Scientist: The target is an acylglycerol kinase family protein from Lactobacillales, possibly a single domain: MKKALLVVNPSSGGEQAQEYEKLAHQKLTTMFDEVVVLHTKKSGDAKNFTREAAVDRYHSVFVMGGDGTVNEGINGIAEQAHRPNFGFIPLGTVND

The starting design is an 88-residue minibinder: EEFEFDEELFNDEDFKGFDIEVKSDFVVIQLKTGPELNADVFFAGEIVIFFFRLSPDPSEEDIPNFIRSLKRSFILKKVAKIFRLPRR

Predicted starting complex, target first:
């Protein structure tokens, strides 16, 4: 049904990263029937994750992290025939 | 609300500027040459979640422009700063 992907860059959020992920996941489970959480490990992961979610026809993708992670997530859905809705959850590790 | 931004970050080729209207539960972003963008705003403790509904869009020709607008980190940065640092 309504399936959402939550992409998390675990290097974002500092010491509170696990708490932030928990808060986001809990909120999303009130909105969607299923929430899949994936953690990035290297540059490019967020793009690949959201692209695969688009191919698999997820309802929505959410990206939690800094500016670069969010941009990668957008790039993964940008050229897909079926585009999930997009959310982002800003964390304070982004350079101004 | 009051915030600082650098107007020189805007350029005339993409758009001359945009307005950001903050409501209690959503943000409206009006691009000069594109569709109105709406993001629902959800709070979960200390974090904020912005959610853009992209489907079904009123025009398929506007979807690439909408995605390009989201990819501009400048817009997302400004939105994030409005909600992340509310002290004055």
């Amino acid at each position: 049904m309504k399936k959402a992907l939550l992409v998390v860059n675990p290097s974002s959020g500092g010491e509170q990263a696990q708490e932030y992920e928990k808060l986001a996941h809990q909120k999303l489970t009130t909105m969607f029937d299923e929430v899949v959480v994936l953690h990035t490990k290297k540059s490019g992961d967020a793009k690949n994750f959201t692209r695969e979610a688009a191919v698999d026809r997820y309802h929505s993708v959410f990206v939690m992290g800094g500016d670069g992670t969010v941009n990668e997530g957008i790039n993964g859905i940008a050229e897909q025939a079926h585009r999930p809705n997009f959310g982002f959850i800003p964390l304070g590790t982004v350079n101004d | 609300e009051e915030f600082e931004f650098d107007e020189e970050l805007f350029n005339d080729e993409d758009f001359k500027g945009f307005d950001i209207e903050v409501k209690s539960d959503f943000v409206v972003i009006q691009l000069k040459t594109g569709p109105e963008l709406n993001a629902d705003v959800f709070f979960a403790g200390e974090i904020v979640i912005f959610f853009f509904r992209l489907s079904p869009d009123p025009s398929e020709e506007d979807i690439p422009n909408f995605i390009r607008s989201l990819k501009r980190s400048f817009i997302l940065k400004k939105v994030a700063k409005i909600f992340r640092l509310p002290r004055r």

What does the site look like?

Colleague: A binder strand pairs with the target's backbone at Phe86 and Phe88. Its side chains meet the target's Phe62, Ile89 and the helix bearing Tyr20, Leu23 and Lys27, while binder helices reach the target's Ile74 and Asp96. All structures and outcomes here are computed predictions, not measurements.

Scientist: The first trial gives the binder valine in place of Ile49 and phenylalanine in place of Arg53. What happens?

Colleague: The modelled interface deteriorates, with no reliable pose. Ile49 rests against the target's Lys27, Phe62 and Ile89, and valine may underfill that space, though the mutations aren't separated.

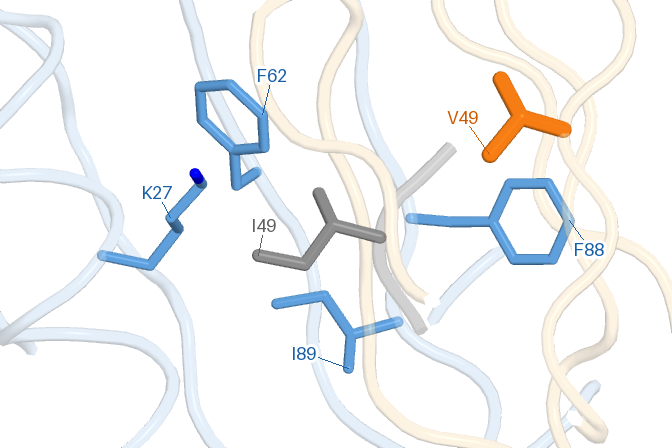
Valine in place of Ile49, overlaid on the earlier pose near target Lys27, Phe62 and Ile89, with old side chain gray, new orange and target blue. Dashes in these pictures mark polar contacts in a single prediction; some don't hold up in repeat predictions, and the text doesn't count them.

Scientist: And tyrosine in place of Phe50?

Colleague: The modelled interface is essentially unchanged. Either ring lies against the target's Phe88 and Pro90, and the backbone pairing holds. The starting design remains the incumbent, our best so far.

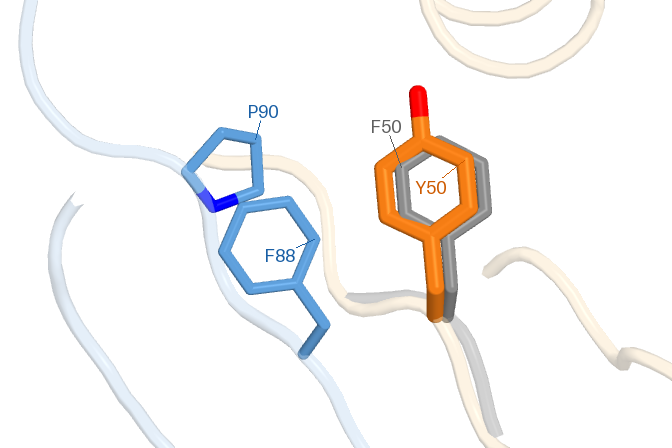
Tyrosine in place of Phe50, beside target Phe88 and Pro90.

Scientist: What about leucine in place of Phe51, glutamine in place of Leu54, glutamate in place of Ile67 and phenylalanine in place of Leu76?

Colleague: The modelled interface holds level, so none is kept. Glu67 gains a salt bridge to the target's Arg83, but Gln54 loses the backbone hydrogen bond to target Asn85. Gains and losses may cancel.

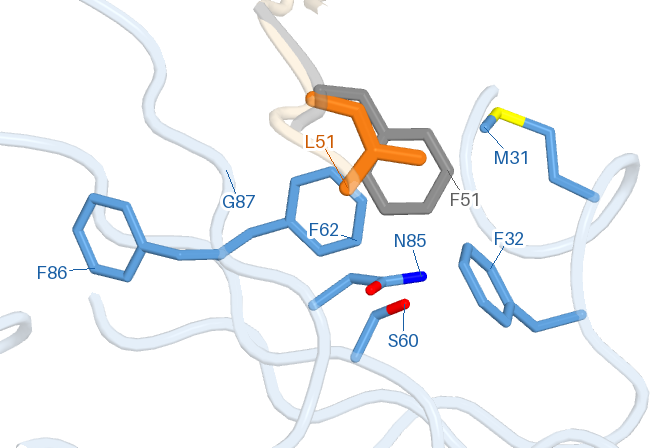
Leucine in place of Phe51, near target Ser60, Phe62 and Asn85.

Scientist: Serine in place of Ala44, tyrosine in place of Ile47, alanine in place of Leu54 and phenylalanine in place of Ile67?

Colleague: The modelled interface deteriorates, and the binder's placement becomes uncertain. Ile47 nestles among the target's Tyr20, Leu23, Ala24 and Ile89, where tyrosine may be too bulky, but any of the four could contribute.

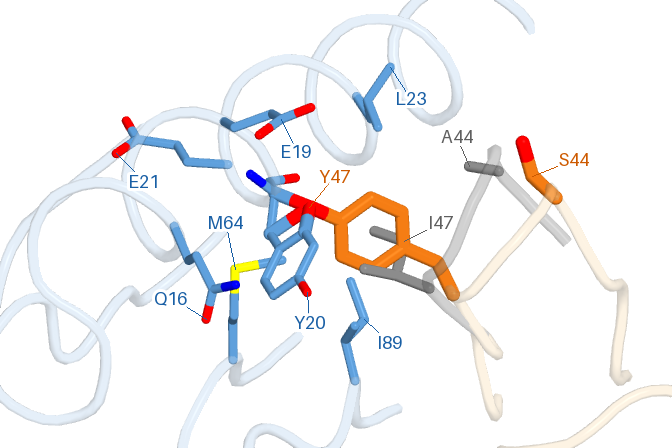
Tyrosine in place of Ile47 and serine in place of Ala44, near target Tyr20, Leu23 and Ile89.

Scientist: Suppose tyrosine in place of Ile47 comes with phenylalanine in place of Leu70.

Colleague: Then the modelled interface deteriorates sharply, without a dependable pose. Leu70 has no steady target contact to lose, so suspicion falls again on crowding at 47, although phenylalanine could disturb the binder's own helix.

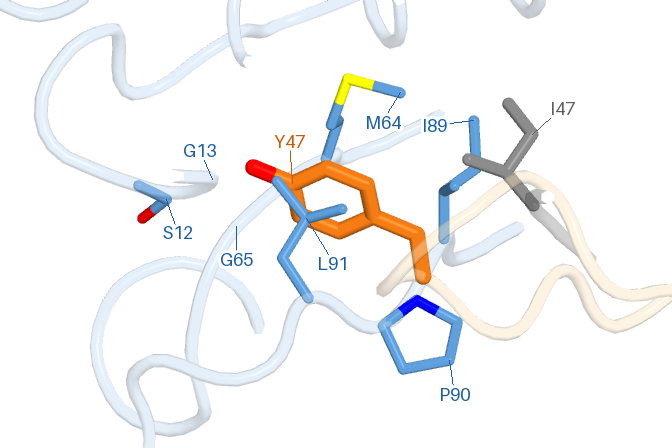
Tyrosine in place of Ile47, overlaid on the earlier pose near target Met64, Ile89 and Pro90.

Scientist: How about leucine in place of Phe50, glutamate in place of Ile63, tryptophan in place of Leu70 and asparagine in place of Arg84?

Colleague: The modelled interface deteriorates, leaving no trustworthy pose. Losing the ring that covers the target's Phe88 and Pro90 is one plausible cause among several.

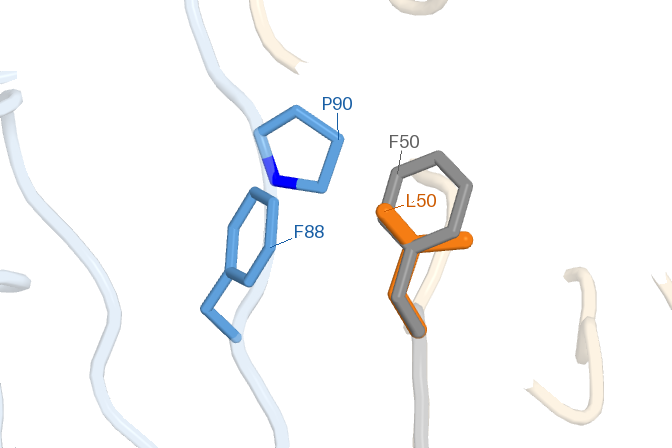
Leucine in place of Phe50, beside target Phe88 and Pro90.

Scientist: Glycine in place of Ala44, with valine in place of Ala80?

Colleague: Here the modelled interface deteriorates and the pose is unresolved. Glycine removes the methyl group touching the target's Lys27 and may loosen the strand. Valine, whose branching suits helices poorly, could also matter.

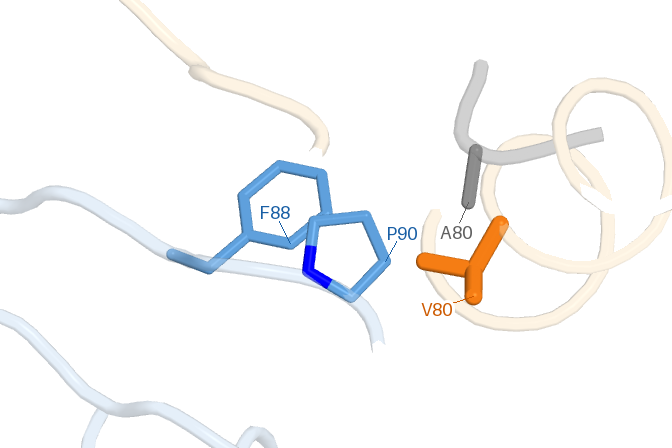
Valine in place of Ala80, overlaid on the earlier pose near target Phe88 and Pro90.

Scientist: Valine in place of Leu54, with lysine in place of Pro64?

Colleague: The modelled interface improves, making this the incumbent. Val54 retains the contacts with target Asn85. Where proline had no steady contact, Lys64 hydrogen-bonds to the target's Asn71 and Asn75 and leans against its Ile74, as a long chain with a charged tip can. The binder's Asp57 also gains a salt bridge to target Arg83. Lysine looks the likelier contributor, but isn't tested alone.

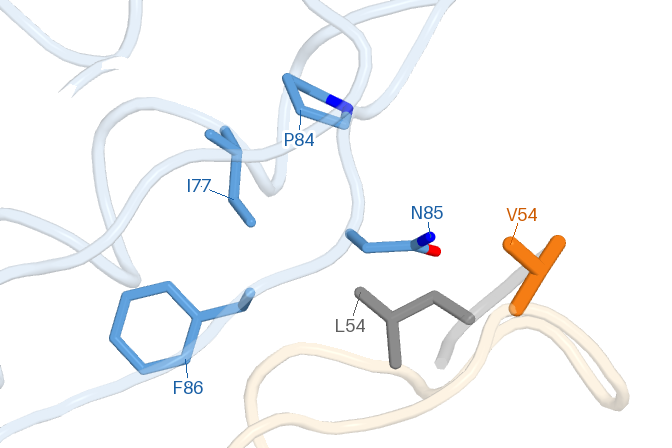
Valine in place of Leu54, near target Pro84, Asn85 and Phe86.

Scientist: What does leucine in place of Ile49 do?

Colleague: The modelled interface deteriorates. Leucine still meets the target's Phe62 and Ile89 but trades Lys27 for Leu28, and the binder's Ile63 loses target Phe86. The two side chains are equal in size, so shape presumably matters, and isoleucine's branching near the backbone also suits a strand.

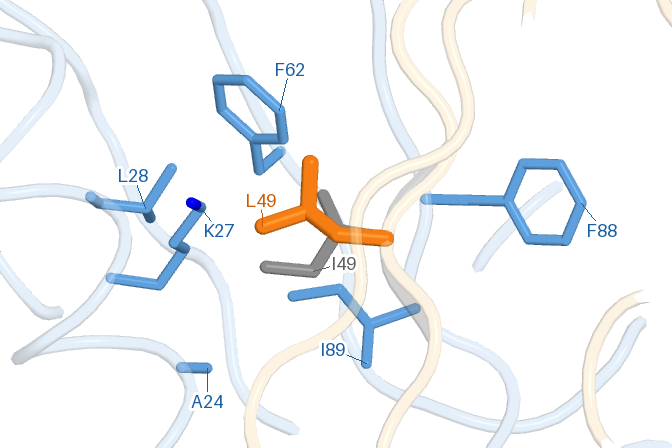
Leucine in place of Ile49, among target Lys27, Leu28, Phe62 and Ile89.

Scientist: Take leucine in place of Phe42, arginine in place of Glu46, methionine in place of Phe50 and serine in place of Asp57.

Colleague: With those, the modelled interface deteriorates. On the target, Tyr20 loses its hydrogen bond from position 46, Pro90 its contact with 50, and Arg83 its salt bridge with 57. Any of these losses could be responsible.

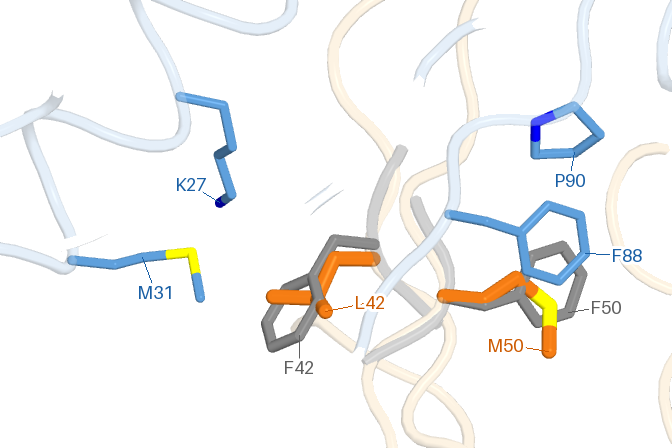
Methionine in place of Phe50 and leucine in place of Phe42, with target Lys27, Met31, Phe88 and Pro90.

Scientist: Lysine in place of Gly17, tyrosine in place of Phe50, lysine in place of Pro56 and proline in place of Ile75?

Colleague: The modelled interface improves, and all four enter the incumbent. Tyr50 keeps the same contacts and was neutral alone, while the others make no steady target contact, so the effect may be indirect. The binder's Glu46 exchanges its hydrogen bond to target Tyr20 for backbone pairing with target Val94, while Val54 loses its bond to target Asn85.

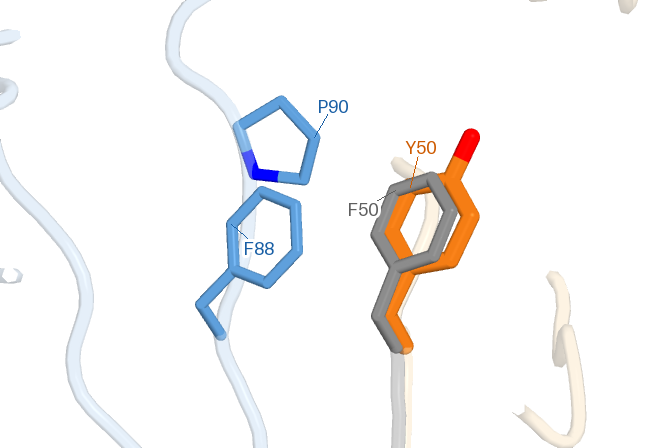
Tyrosine in place of Phe50, next to target Phe88 and Pro90.

Scientist: Tryptophan in place of Phe42 and phenylalanine in place of Leu76?

Colleague: The modelled interface deteriorates badly. Trp42 keeps the target's Lys27 and Met31. But Leu76 now fits against the target's Pro90, Gly92 and Thr93, whereas phenylalanine only grazes Gly92, and the pairing with target Val94 disappears. The rigid ring probably fits that loop poorly in this pose.

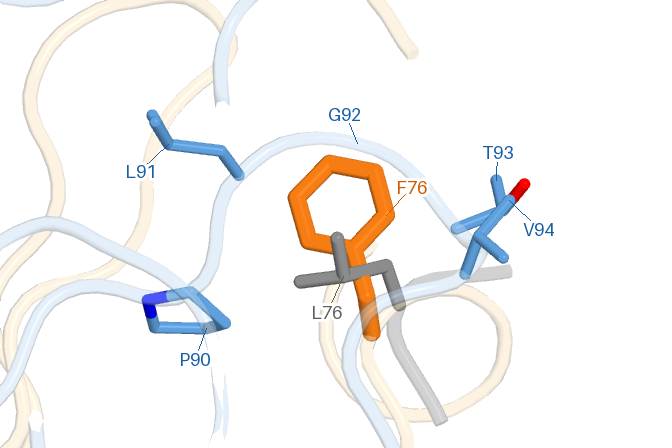
Phenylalanine in place of Leu76, by target Pro90, Gly92, Thr93 and Val94.

Scientist: What of aspartate in place of Glu46, serine in place of Arg53, leucine in place of Lys77 and glutamate in place of Ala80?

Colleague: There is a large deterioration in the modelled interface, and no credible pose. Glu46 and Ala80 both meet the target's Val94, so a shorter side chain at one and a new charge at the other may disrupt that corner.

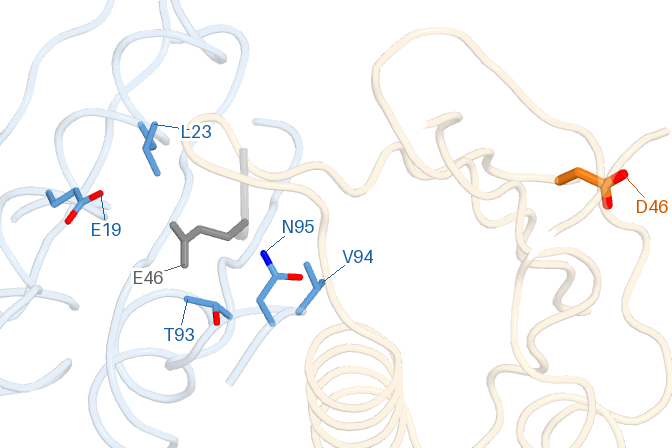
Aspartate in place of Glu46, overlaid on the earlier pose near target Thr93 and Val94.

Scientist: Glutamine in place of Ile47 and threonine in place of Phe51?

Colleague: The modelled interface deteriorates severely, with no settled placement. Ile47 covers the target's Tyr20, Leu23 and Ala24, and Phe51 its Phe32 and Phe62. Polar replacements probably suit these greasy surfaces poorly.

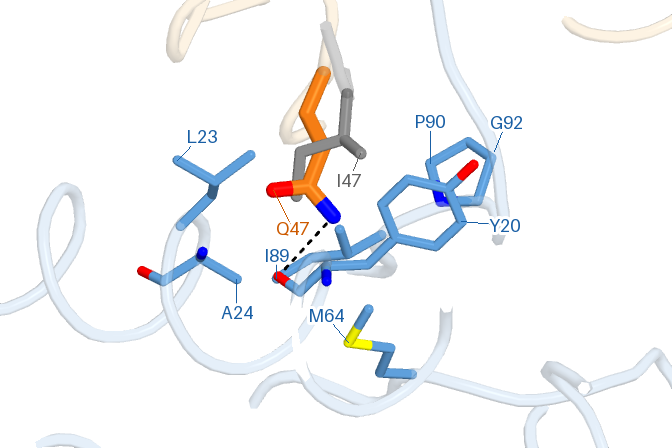
Glutamine in place of Ile47, near target Tyr20, Leu23 and Ala24.

Scientist: Phenylalanine in place of Ala44, tyrosine in place of Ile49, histidine in place of Glu60 and histidine in place of Lys77?

Colleague: The modelled interface deteriorates steeply, and the pose is again in doubt. Ala44 and Ile49 both sit against the target helix at Lys27, where large rings may not fit, though the histidines can't be excluded.

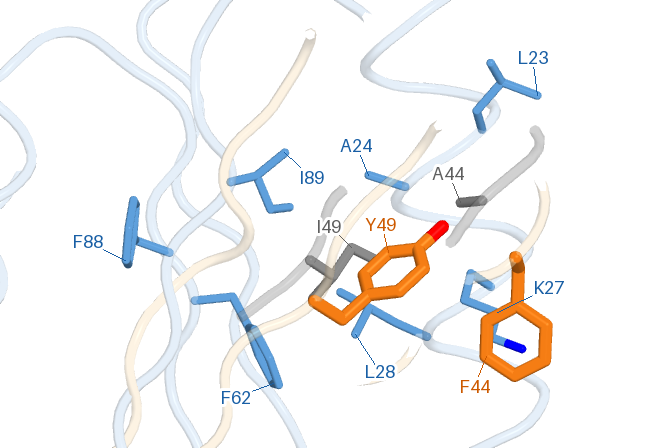
Tyrosine in place of Ile49 and phenylalanine in place of Ala44, overlaid on the earlier pose near target Leu23, Lys27 and Phe62.

Scientist: Tyrosine in place of Glu21, methionine in place of Phe52, proline in place of Ser55 and methionine in place of Pro58?

Colleague: The modelled interface improves, giving a new incumbent. Pro55 adds a backbone hydrogen bond to the target's Arg83, perhaps by stiffening the binder's loop, and Met58 preserves the one Pro58 made. Met52 stays paired with target Phe86 but loses Phe88, and Tyr21 makes no steady contact. The credit can't be divided.

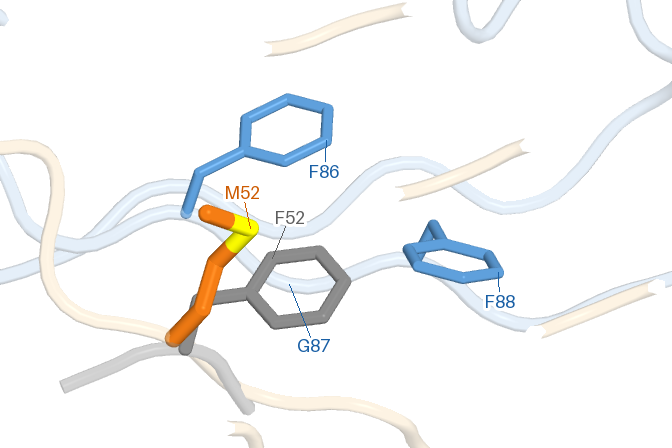
Methionine in place of Phe52, alongside target Phe86 and Phe88.

Scientist: And leucine in place of Phe51, by itself?

Colleague: The modelled interface improves, and the mutation stays. Leucine keeps the target's Phe62 and Asn85 while giving up Ser60. A like-charge approach between the binder's Glu60 and the target's Glu79 also vanishes, so the smaller hydrophobe may let the binder settle better. Its earlier, neutral appearance involved other mutations and a different incumbent.

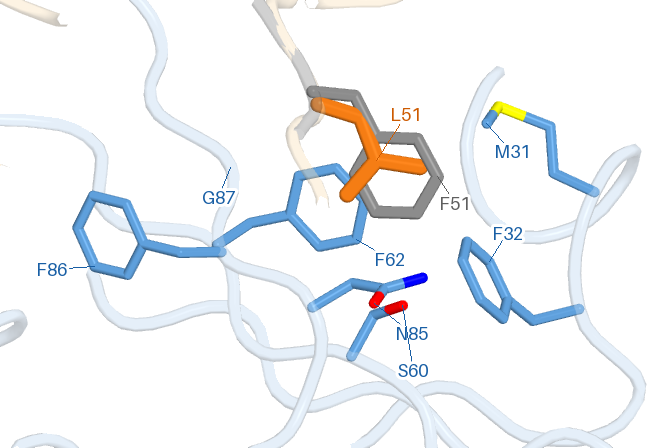
Leucine in place of Phe51, among target Ser60, Phe62 and Asn85.

Scientist: Which design comes out best overall?

Colleague: That one, with a confidently predicted interface far better than the start's: EEFEFDEELFNDEDFKKFDIYVKSDFVVIQLKTGPELNADVFFAGEIVIYLMRVPKDMSEEDIKNFIRSLKRSFPLKKVAKIFRLPRR

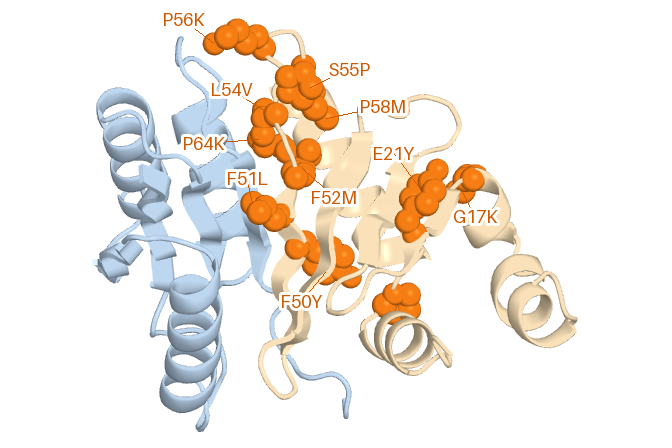
The final complex, target pale blue and binder pale orange, with side chains that differ from the start as orange spheres.

Scientist: So what does this target want?

Colleague: The predictions favor a binder strand paired with the target's Phe86 and Phe88, carrying well-fitted hydrophobes: isoleucine at 47 and 49, an aromatic ring at 50 and leucine at 51. Around it, they favor small Ala44 against the target helix, Leu76 against the target's Pro90 loop, Lys64 reaching target Asn75, and a loop offering backbone hydrogen bonds to target Arg83.

They disfavor even leucine at 49. Less certainly, since the mutations came in groups, they argue against rings at 44, 47, 49 and 76, and polar side chains at 47 and 51.